# Mutating a minibinder against the GCN2 RWD domain

The target is the RWD domain of the eIF-2-alpha kinase GCN2 from Arabidopsis thaliana.

Target sequence: EEITALSAIFQEDCKVVSDSRSPPQIAIKLRPYSKDMGYEDTDISAMLIVRCLPGYPYKCPKLQITPEQGLTTADAEKLLSLLEDQANSNAREGRVMIFNLVEAAQEFLSEI

Starting binder: SFFLRQAEINLDFVAELRREYPGDGLMMILLDILQSLVLKARERFLREAQDDPERRARYNANGRRLAAIYESPDPPVEKVVKMIRQLQASRR

A model of the two together, with the target as the first chain:
């Protein structure tokens, strides 16, 4: 259900990646929020990769941030740490969490 | 303000759909997301926008778009997805 919801919300920015030998993973393109209702080309983007392991959502998924544009290695490390903290919080309550992680990431990118 | 009234309508809609679709796992996930976004937007409006005419106008424009989605002939699940997308796209 969560993957279906994420695909409906994020459409082309959400991809489910699977091969025959590994568990499925979800890749979501991250961008800052727009300043107004129009879209302008921004210099900041990254990819969030989420691997849901056995025990999800009660266990934290494995997370990876791949910077694409405008994101320094230091900021990518700060973002990953933020998301891991939030994943731990959601896992304590057994909540599906990927939308919350994307929201936090978009907010982080909007503030740098 | 228009936005606050529309936020209340959207929250009532969430409550209605929870009662109408209790076994629908996808709908419940979408409603949790929509409810969270509406509550956060209302909090931001009250904290930061109510007394700023430019920000207030942006929230009221968002409210009119949400009202149009609510009043549309779309199926309920499609309305919920469009409302989520509208709230995501119009963050500040």
């Amino acid at each position: 259900e969560e993957i279906t919801a994420l695909s409906a919300i994020f459409q082309e920015d959400c991809k489910v990646v699977s091969d025959s030998r590994s568990p499925p993973q979800i890749a979501i393109k991250l961008r800052p929020y727009s300043k107004d209702m129009g879209y302008e080309d921004t210099d900041i983007s990254a990819m969030l990769i989420v691997r849901c392991l056995p025990g999800y959502p009660y266990k934290c998924p494995k997370l990876q941030i791949t910077p694409e544009q405008g994101l320094t290695t230091a900021d990518a490390e700060k973002l990953l740490s933020l998301l891991e903290d939030q994943a731990n919080s959601n896992a304590r309550e057994g909540r599906v969490m990927i939308f919350n992680l994307v929201e936090a990431a978009q907010e982080f990118l909007s503030e740098i | 303000s228009f936005f606050l009234r529309q936020a209340e309508i959207n929250l009532d809609f969430v409550a209605e759909l929870r009662r109408e679709y209790p076994g629908d796992g996808l709908m419940m996930i979408l409603l949790d997301i929509l409810q969270s976004l509406v509550l956060k937007a209302r909090e931001r409006f009250l904290r930061e926008a109510q007394d700023d005419p430019e920000r207030r106008a942006r929230y009221n424009a968002n409210g009119r778009r949400l009202a149009a989605i609510y009043e549309s002939p779309d199926p309920p699940v499609e309305k919920v997805v469009k409302m989520i997308r509208q709230l995501q796209a119009s963050r500040r």

Nothing here is measured; every structure and every effect on binding is a model's prediction.

## Design 1: tyrosine in place of Ile29, valine in place of Leu30

Problem: In helix 2 of the starting binder, our first reference, Ile29 touches target Glu1 and Glu2, and Leu30 touches target Ala5 and Ile9. How do these mutations affect recognition?

Solution: Predicted recognition is essentially the same, so the reference stays. Tyr29 reaches target Glu2, Ala5 and Val96, but Val30 only grazes Ala5, and binder positions 30 and 33 both lose Ile9. The larger ring may offset the smaller valine.

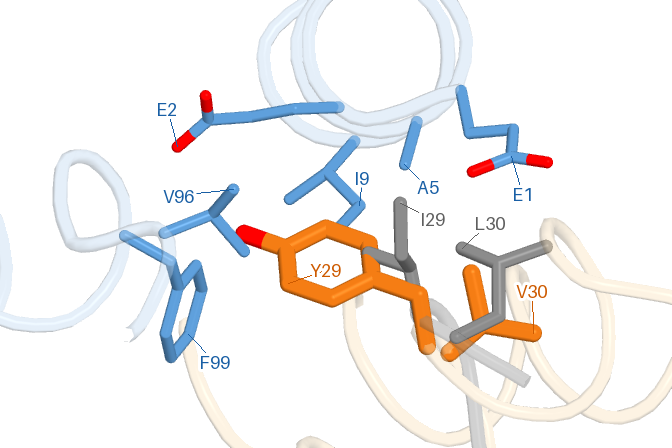
Tyrosine in place of Ile29 and valine in place of Leu30 (old gray, new orange), with target residues including Glu2, Ala5, Ile9 and Val96 (blue). Here and below, any dashes link polar atoms that lie close in one sampled model; the text counts only contacts that most of the models share.

## Design 2: asparagine in place of Gly25, isoleucine in place of Arg91

Problem: Binder Gly25, in helix 2, grazes target Glu1. Binder loop residue Arg91 packs against and hydrogen-bonds to target Tyr33, and forms salt bridges with Glu103 and Glu107. Would adopting this variant improve our hit?

Solution: No, it is a predicted setback and is dropped. The binder shifts, with Ile91 touching target Asp41 and making a backbone hydrogen bond to target Arg31. Asn25 still grazes Glu1. Losing the Tyr33 contact may contribute, though neither mutation is isolated.

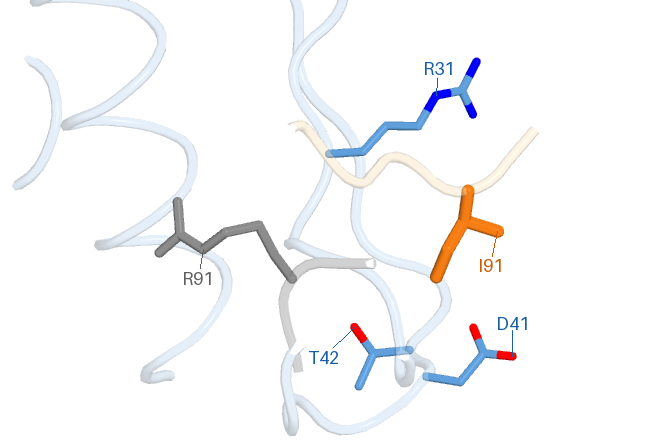
Isoleucine in place of Arg91 near target Arg31, Asp41 and Thr42, with the old binder overlaid on the new pose.

## Design 3: asparagine in place of Leu26, phenylalanine in place of Arg91

Problem: Binder Leu26, in helix 2, rests against target Glu1, Thr4 and Ala5, while Arg91 holds target Tyr33, Glu103 and Glu107. Would these mutations make the binder better?

Solution: Probably not; it looks far worse in the model and is discarded. Asn26 keeps Thr4 and hydrogen-bonds to the Ala5 backbone, while Phe91 scarcely meets Tyr33. Poorer packing at either site could be responsible.

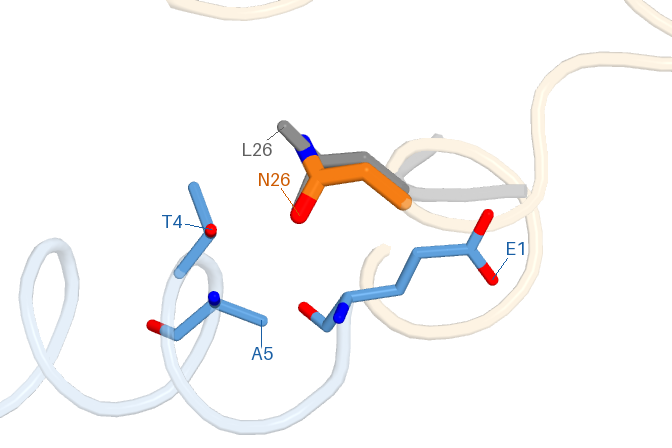
Asparagine in place of Leu26, with target Glu1, Thr4 and Ala5.

## Design 4: histidine in place of Gly25, phenylalanine in place of Arg65

Problem: Binder Gly25 brushes target Glu1, and Arg65, in binder helix 3, has no lasting target contact. Can this pair be regarded as beneficial for engagement?

Solution: No, it is predicted to be inconsequential and is not kept. His25 settles against Glu1, apparently adding little, and Phe65 stays off the target.

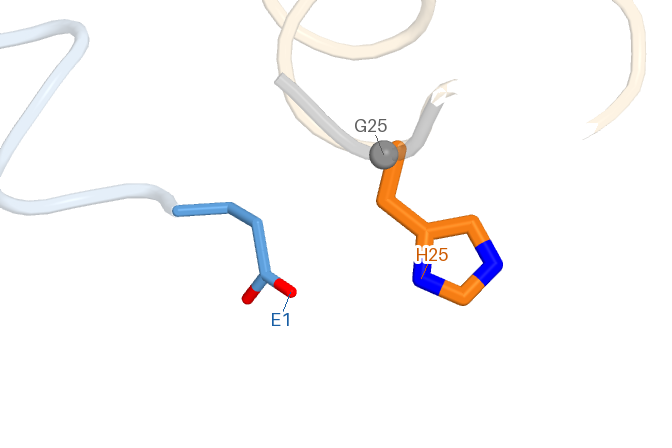
Histidine in place of Gly25, with target Glu1.

## Design 5: glutamate in place of Asp12

Problem: Asp12, in binder helix 1, lies outside the interface. Is this mutation neutral for binding?

Solution: Yes, neutral in the model, so the reference stands. Glu12 keeps the charge and also misses the target, which probably explains the result.

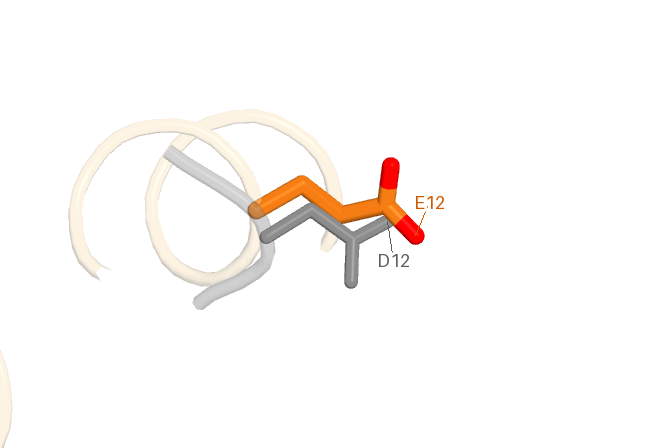
Glutamate in place of Asp12, with no target residue close enough to draw.

## Design 6: histidine in place of Arg91

Problem: Binder Arg91 engages target Tyr33, Glu103 and Glu107. What does histidine here do to recognition?

Solution: Computed recognition looks much the same, and arginine stays. His91 lies against Tyr33 without the hydrogen bond or salt bridges. This suggests that the packing, lost or weakened in Designs 2 and 3, matters more than the charge.

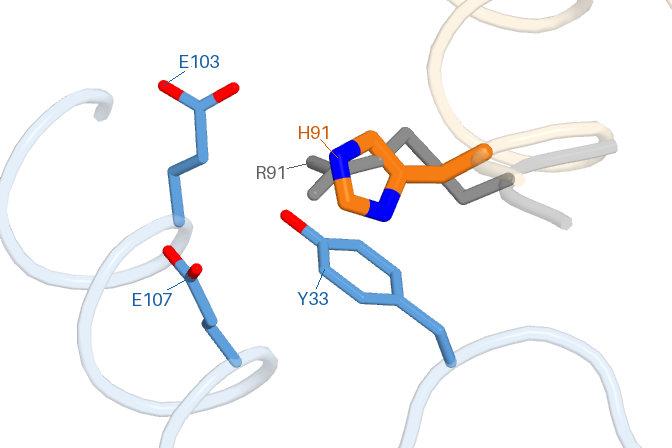
Histidine in place of Arg91, with target Tyr33, Glu103 and Glu107.

## Design 7: arginine in place of Lys40, phenylalanine in place of Asp51

Problem: Lys40, in binder helix 2, forms a salt bridge with target Glu103. Binder loop residue Asp51 has no stable target partner. Would swapping the reference for this variant improve our hit?

Solution: No, the model predicts a setback. Arg40 keeps the bridge and adds packing, Phe51 finds no partner, and binder Gln88 loses its hydrogen bond to target Gln106. That loss may hurt, as may repulsion where binder Arg58 now approaches target Lys35. Neither mutation can be singled out.

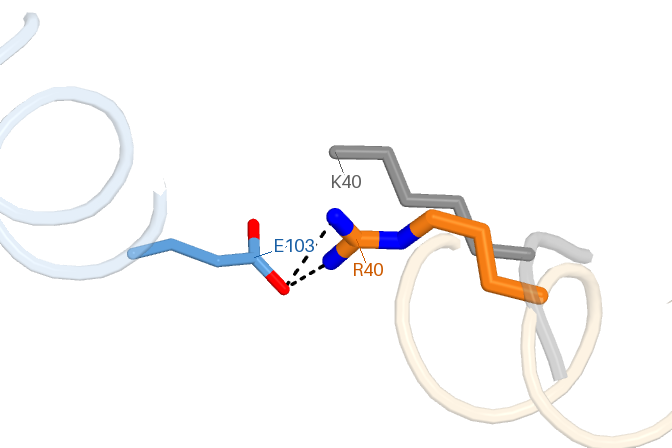
Arginine in place of Lys40, with target Glu103.

## Design 8: aspartate in place of Asn60, arginine in place of Gln88, alanine in place of Ser90

Problem: Gln88, in binder helix 4, touches target Phe99 and hydrogen-bonds to Gln106. Binder Asn60 (helix 3) and Ser90 (helix 4) lack regular target contacts. Would these mutations make the binder better?

Solution: Probably, yes; this predicted improvement becomes the reference. Arg88 keeps both contacts, reaches target Phe10 and forms a salt bridge with target Glu103, which binder Lys40 releases. Asp60 and Ala90 remain uninvolved. Arginine's long stem and charged tip plausibly suit this aromatic and acidic patch, though its effect is not isolated.

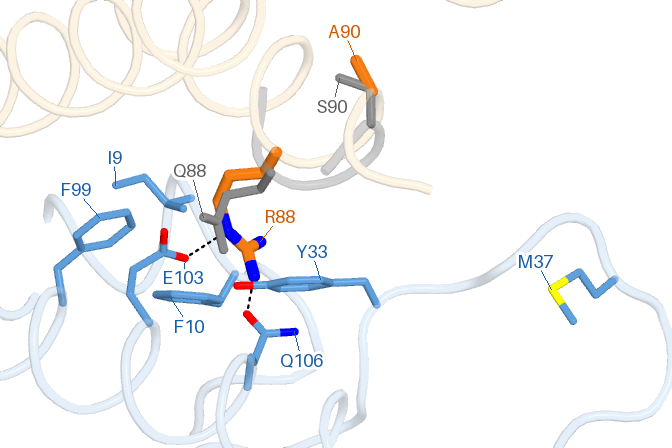
Arginine in place of Gln88 and alanine in place of Ser90, with target residues including Phe10, Phe99, Glu103 and Gln106.

## Design 9: serine in place of Gly25

Problem: Binder Gly25 only skims target Glu1. Can serine be regarded as beneficial for engagement?

Solution: Yes, it is predicted to be slightly beneficial and joins the reference. Ser25 rests against Glu1. Histidine did so without benefit in Design 4, though in a different background, so the contact may not be the whole explanation.

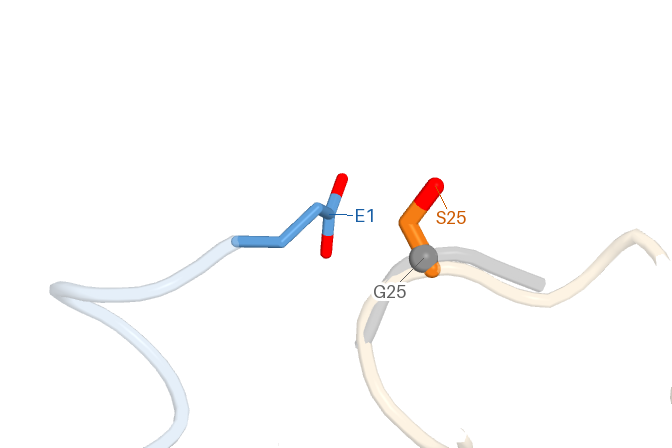
Serine in place of Gly25, with target Glu1.

## Design 10: alanine in place of Pro22, methionine in place of Leu34, arginine in place of Gln50

Problem: Binder Pro22 and Gln50 sit in loops and Leu34 in helix 2, none consistently touching the target. Is this combination neutral for binding?

Solution: Yes, it is computed to be neutral and is set aside. The new side chains also miss the target, which is probably why.

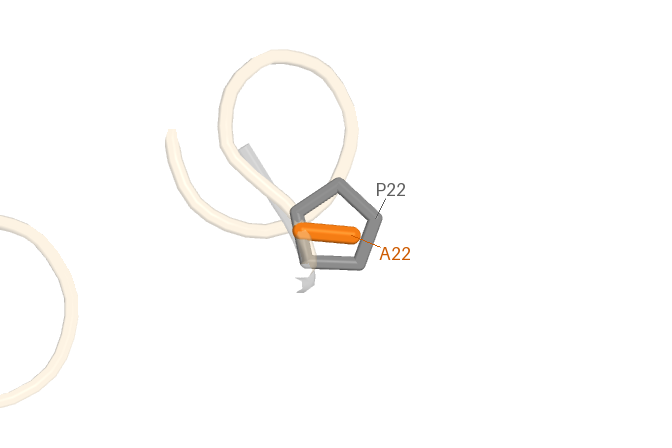
Alanine in place of Pro22, with no target residue in drawing range.

## Design 11: glycine in place of Asp51

Problem: Binder loop residue Asp51 makes no sustained target contact. How does removing its side chain affect recognition?

Solution: Modelled recognition is essentially unchanged, and the reference holds. Gly51 gains no contact, and the acidic side chain seems dispensable.

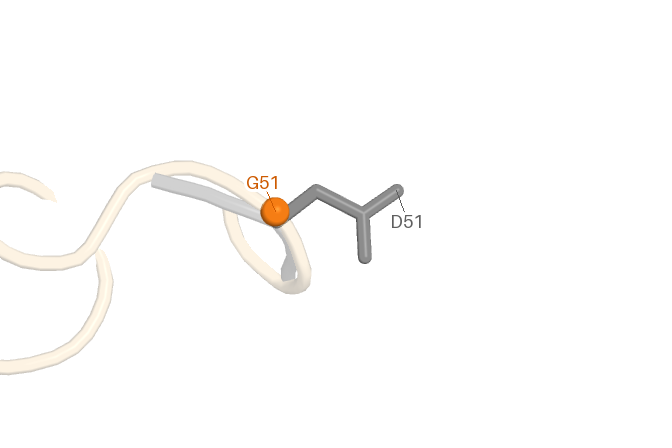
Glycine in place of Asp51, with no target residue near enough to show.

## Design 12: alanine in place of Pro22, glutamate in place of Ala41

Problem: Neither binder Pro22 (loop) nor Ala41 (helix 2) reliably meets the target. Would moving to this variant improve our hit?

Solution: Yes, it is a predicted improvement and becomes the reference. Neither new residue engages the target, so contacts do not explain the gain. Ala22 also appears in the neutral Design 10, but with other mutations, so Glu41 cannot take sole credit.

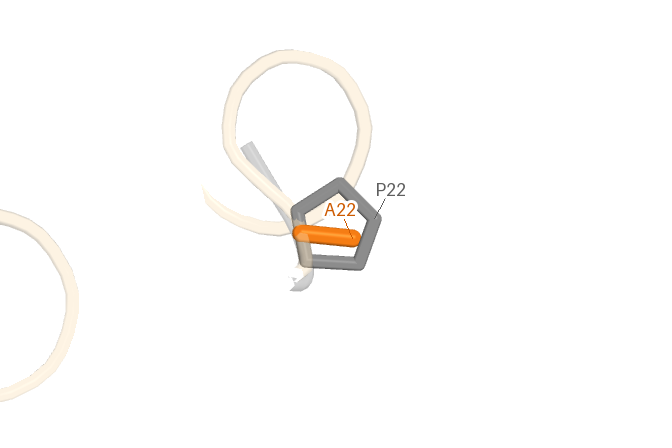
Alanine in place of Pro22, with no target residue close enough to draw.

## Design 13: valine in place of Ile29

Problem: Binder Ile29 lies against target Glu1 and Glu2. Would valine make the binder better?

Solution: Probably not; the prediction is far worse, and isoleucine stays. Val29 merely brushes target Glu1 and Ala5, and binder Leu30 loses target Ile9. Since tyrosine is tolerated in Design 1, this position probably needs more bulk than valine offers.

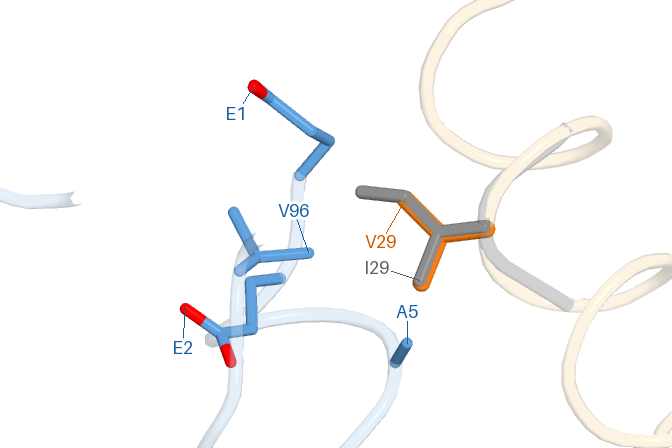
Valine in place of Ile29, with target Glu1, Glu2, Ala5 and Val96.

## Design 14: tryptophan in place of Ile33

Problem: Ile33, in binder helix 2, contacts target Ile9 and Phe99. Can tryptophan be regarded as beneficial for engagement?

Solution: No, it is inconsequential in the model and is not adopted. Trp33 keeps both partners and adds target Ala5 and Leu6, while binder Ile29 loses target Glu2. This hydrophobic patch seems to accept a larger group without rewarding it.

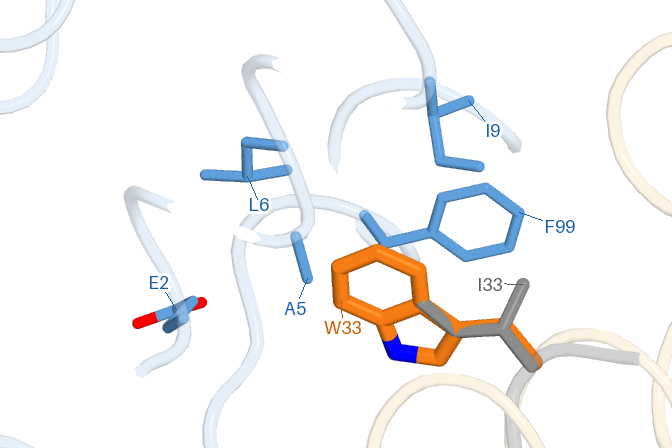
Tryptophan in place of Ile33, with target Glu2, Ala5, Leu6, Ile9 and Phe99.

## Design 15: lysine in place of Ser25

Problem: Binder Ser25 sits against target Glu1. Is lysine a neutral change for binding?

Solution: Yes, it is predicted to be neutral, so serine remains. Lys25 touches Glu1 without forming a salt bridge, which may be why its charge adds nothing.

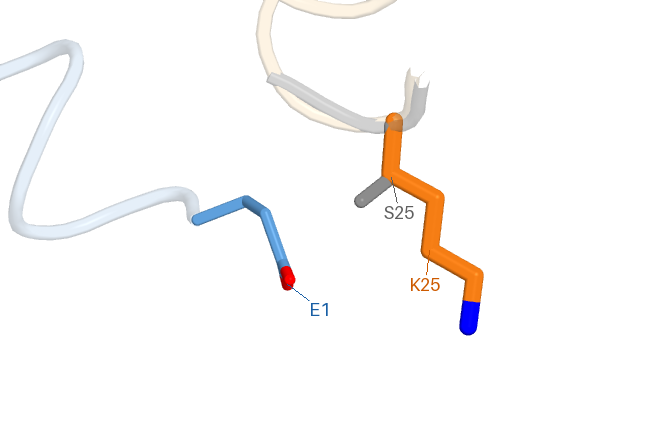
Lysine in place of Ser25, with target Glu1.

## What this target wants

Design 12 is the best overall, predicted to be far better than the start. It carries Ala22, Ser25, Glu41, Asp60, Arg88 and Ala90.

Final sequence: SFFLRQAEINLDFVAELRREYAGDSLMMILLDILQSLVLKERERFLREAQDDPERRARYDANGRRLAAIYESPDPPVEKVVKMIRQLRAARR

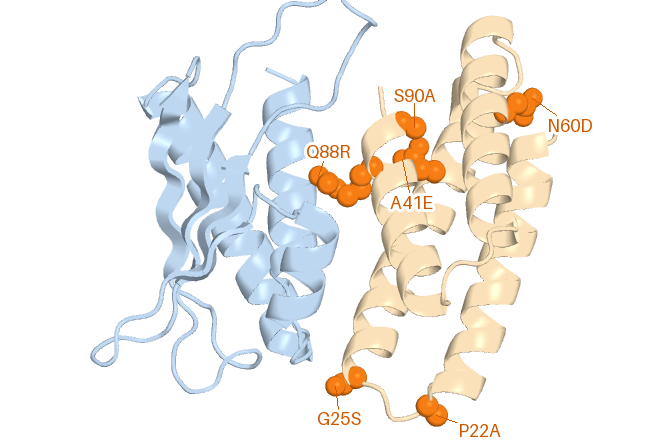
The final complex, with the target pale blue, the binder pale orange and side chains that differ from the start as orange spheres.

The predictions favor a hydrophobic face on binder helix 2, where Leu26, Ile29, Leu30, Ile33 and Leu37 cover the target's first helix and Phe99. Serine is slightly preferred to glycine at binder position 25, and lysine does about as well as serine.

On binder helix 4, they favor nonpolar Val81 and Ile84 against target Ala8 and Ile9, with Arg85 hydrogen-bonding to target Gln11 and the Ile9 backbone. A long, positive side chain at binder position 88 appears to suit target Phe10, Phe99, Glu103 and Gln106. Binder position 91 seems to need a residue that packs against target Tyr33, such as arginine or histidine.

The clearest thing to avoid is shrinking binder Ile29. Asparagine at binder position 26 and isoleucine or phenylalanine at 91 are also suspect, though seen only in paired mutations. Extra bulk at 33 brings no predicted gain.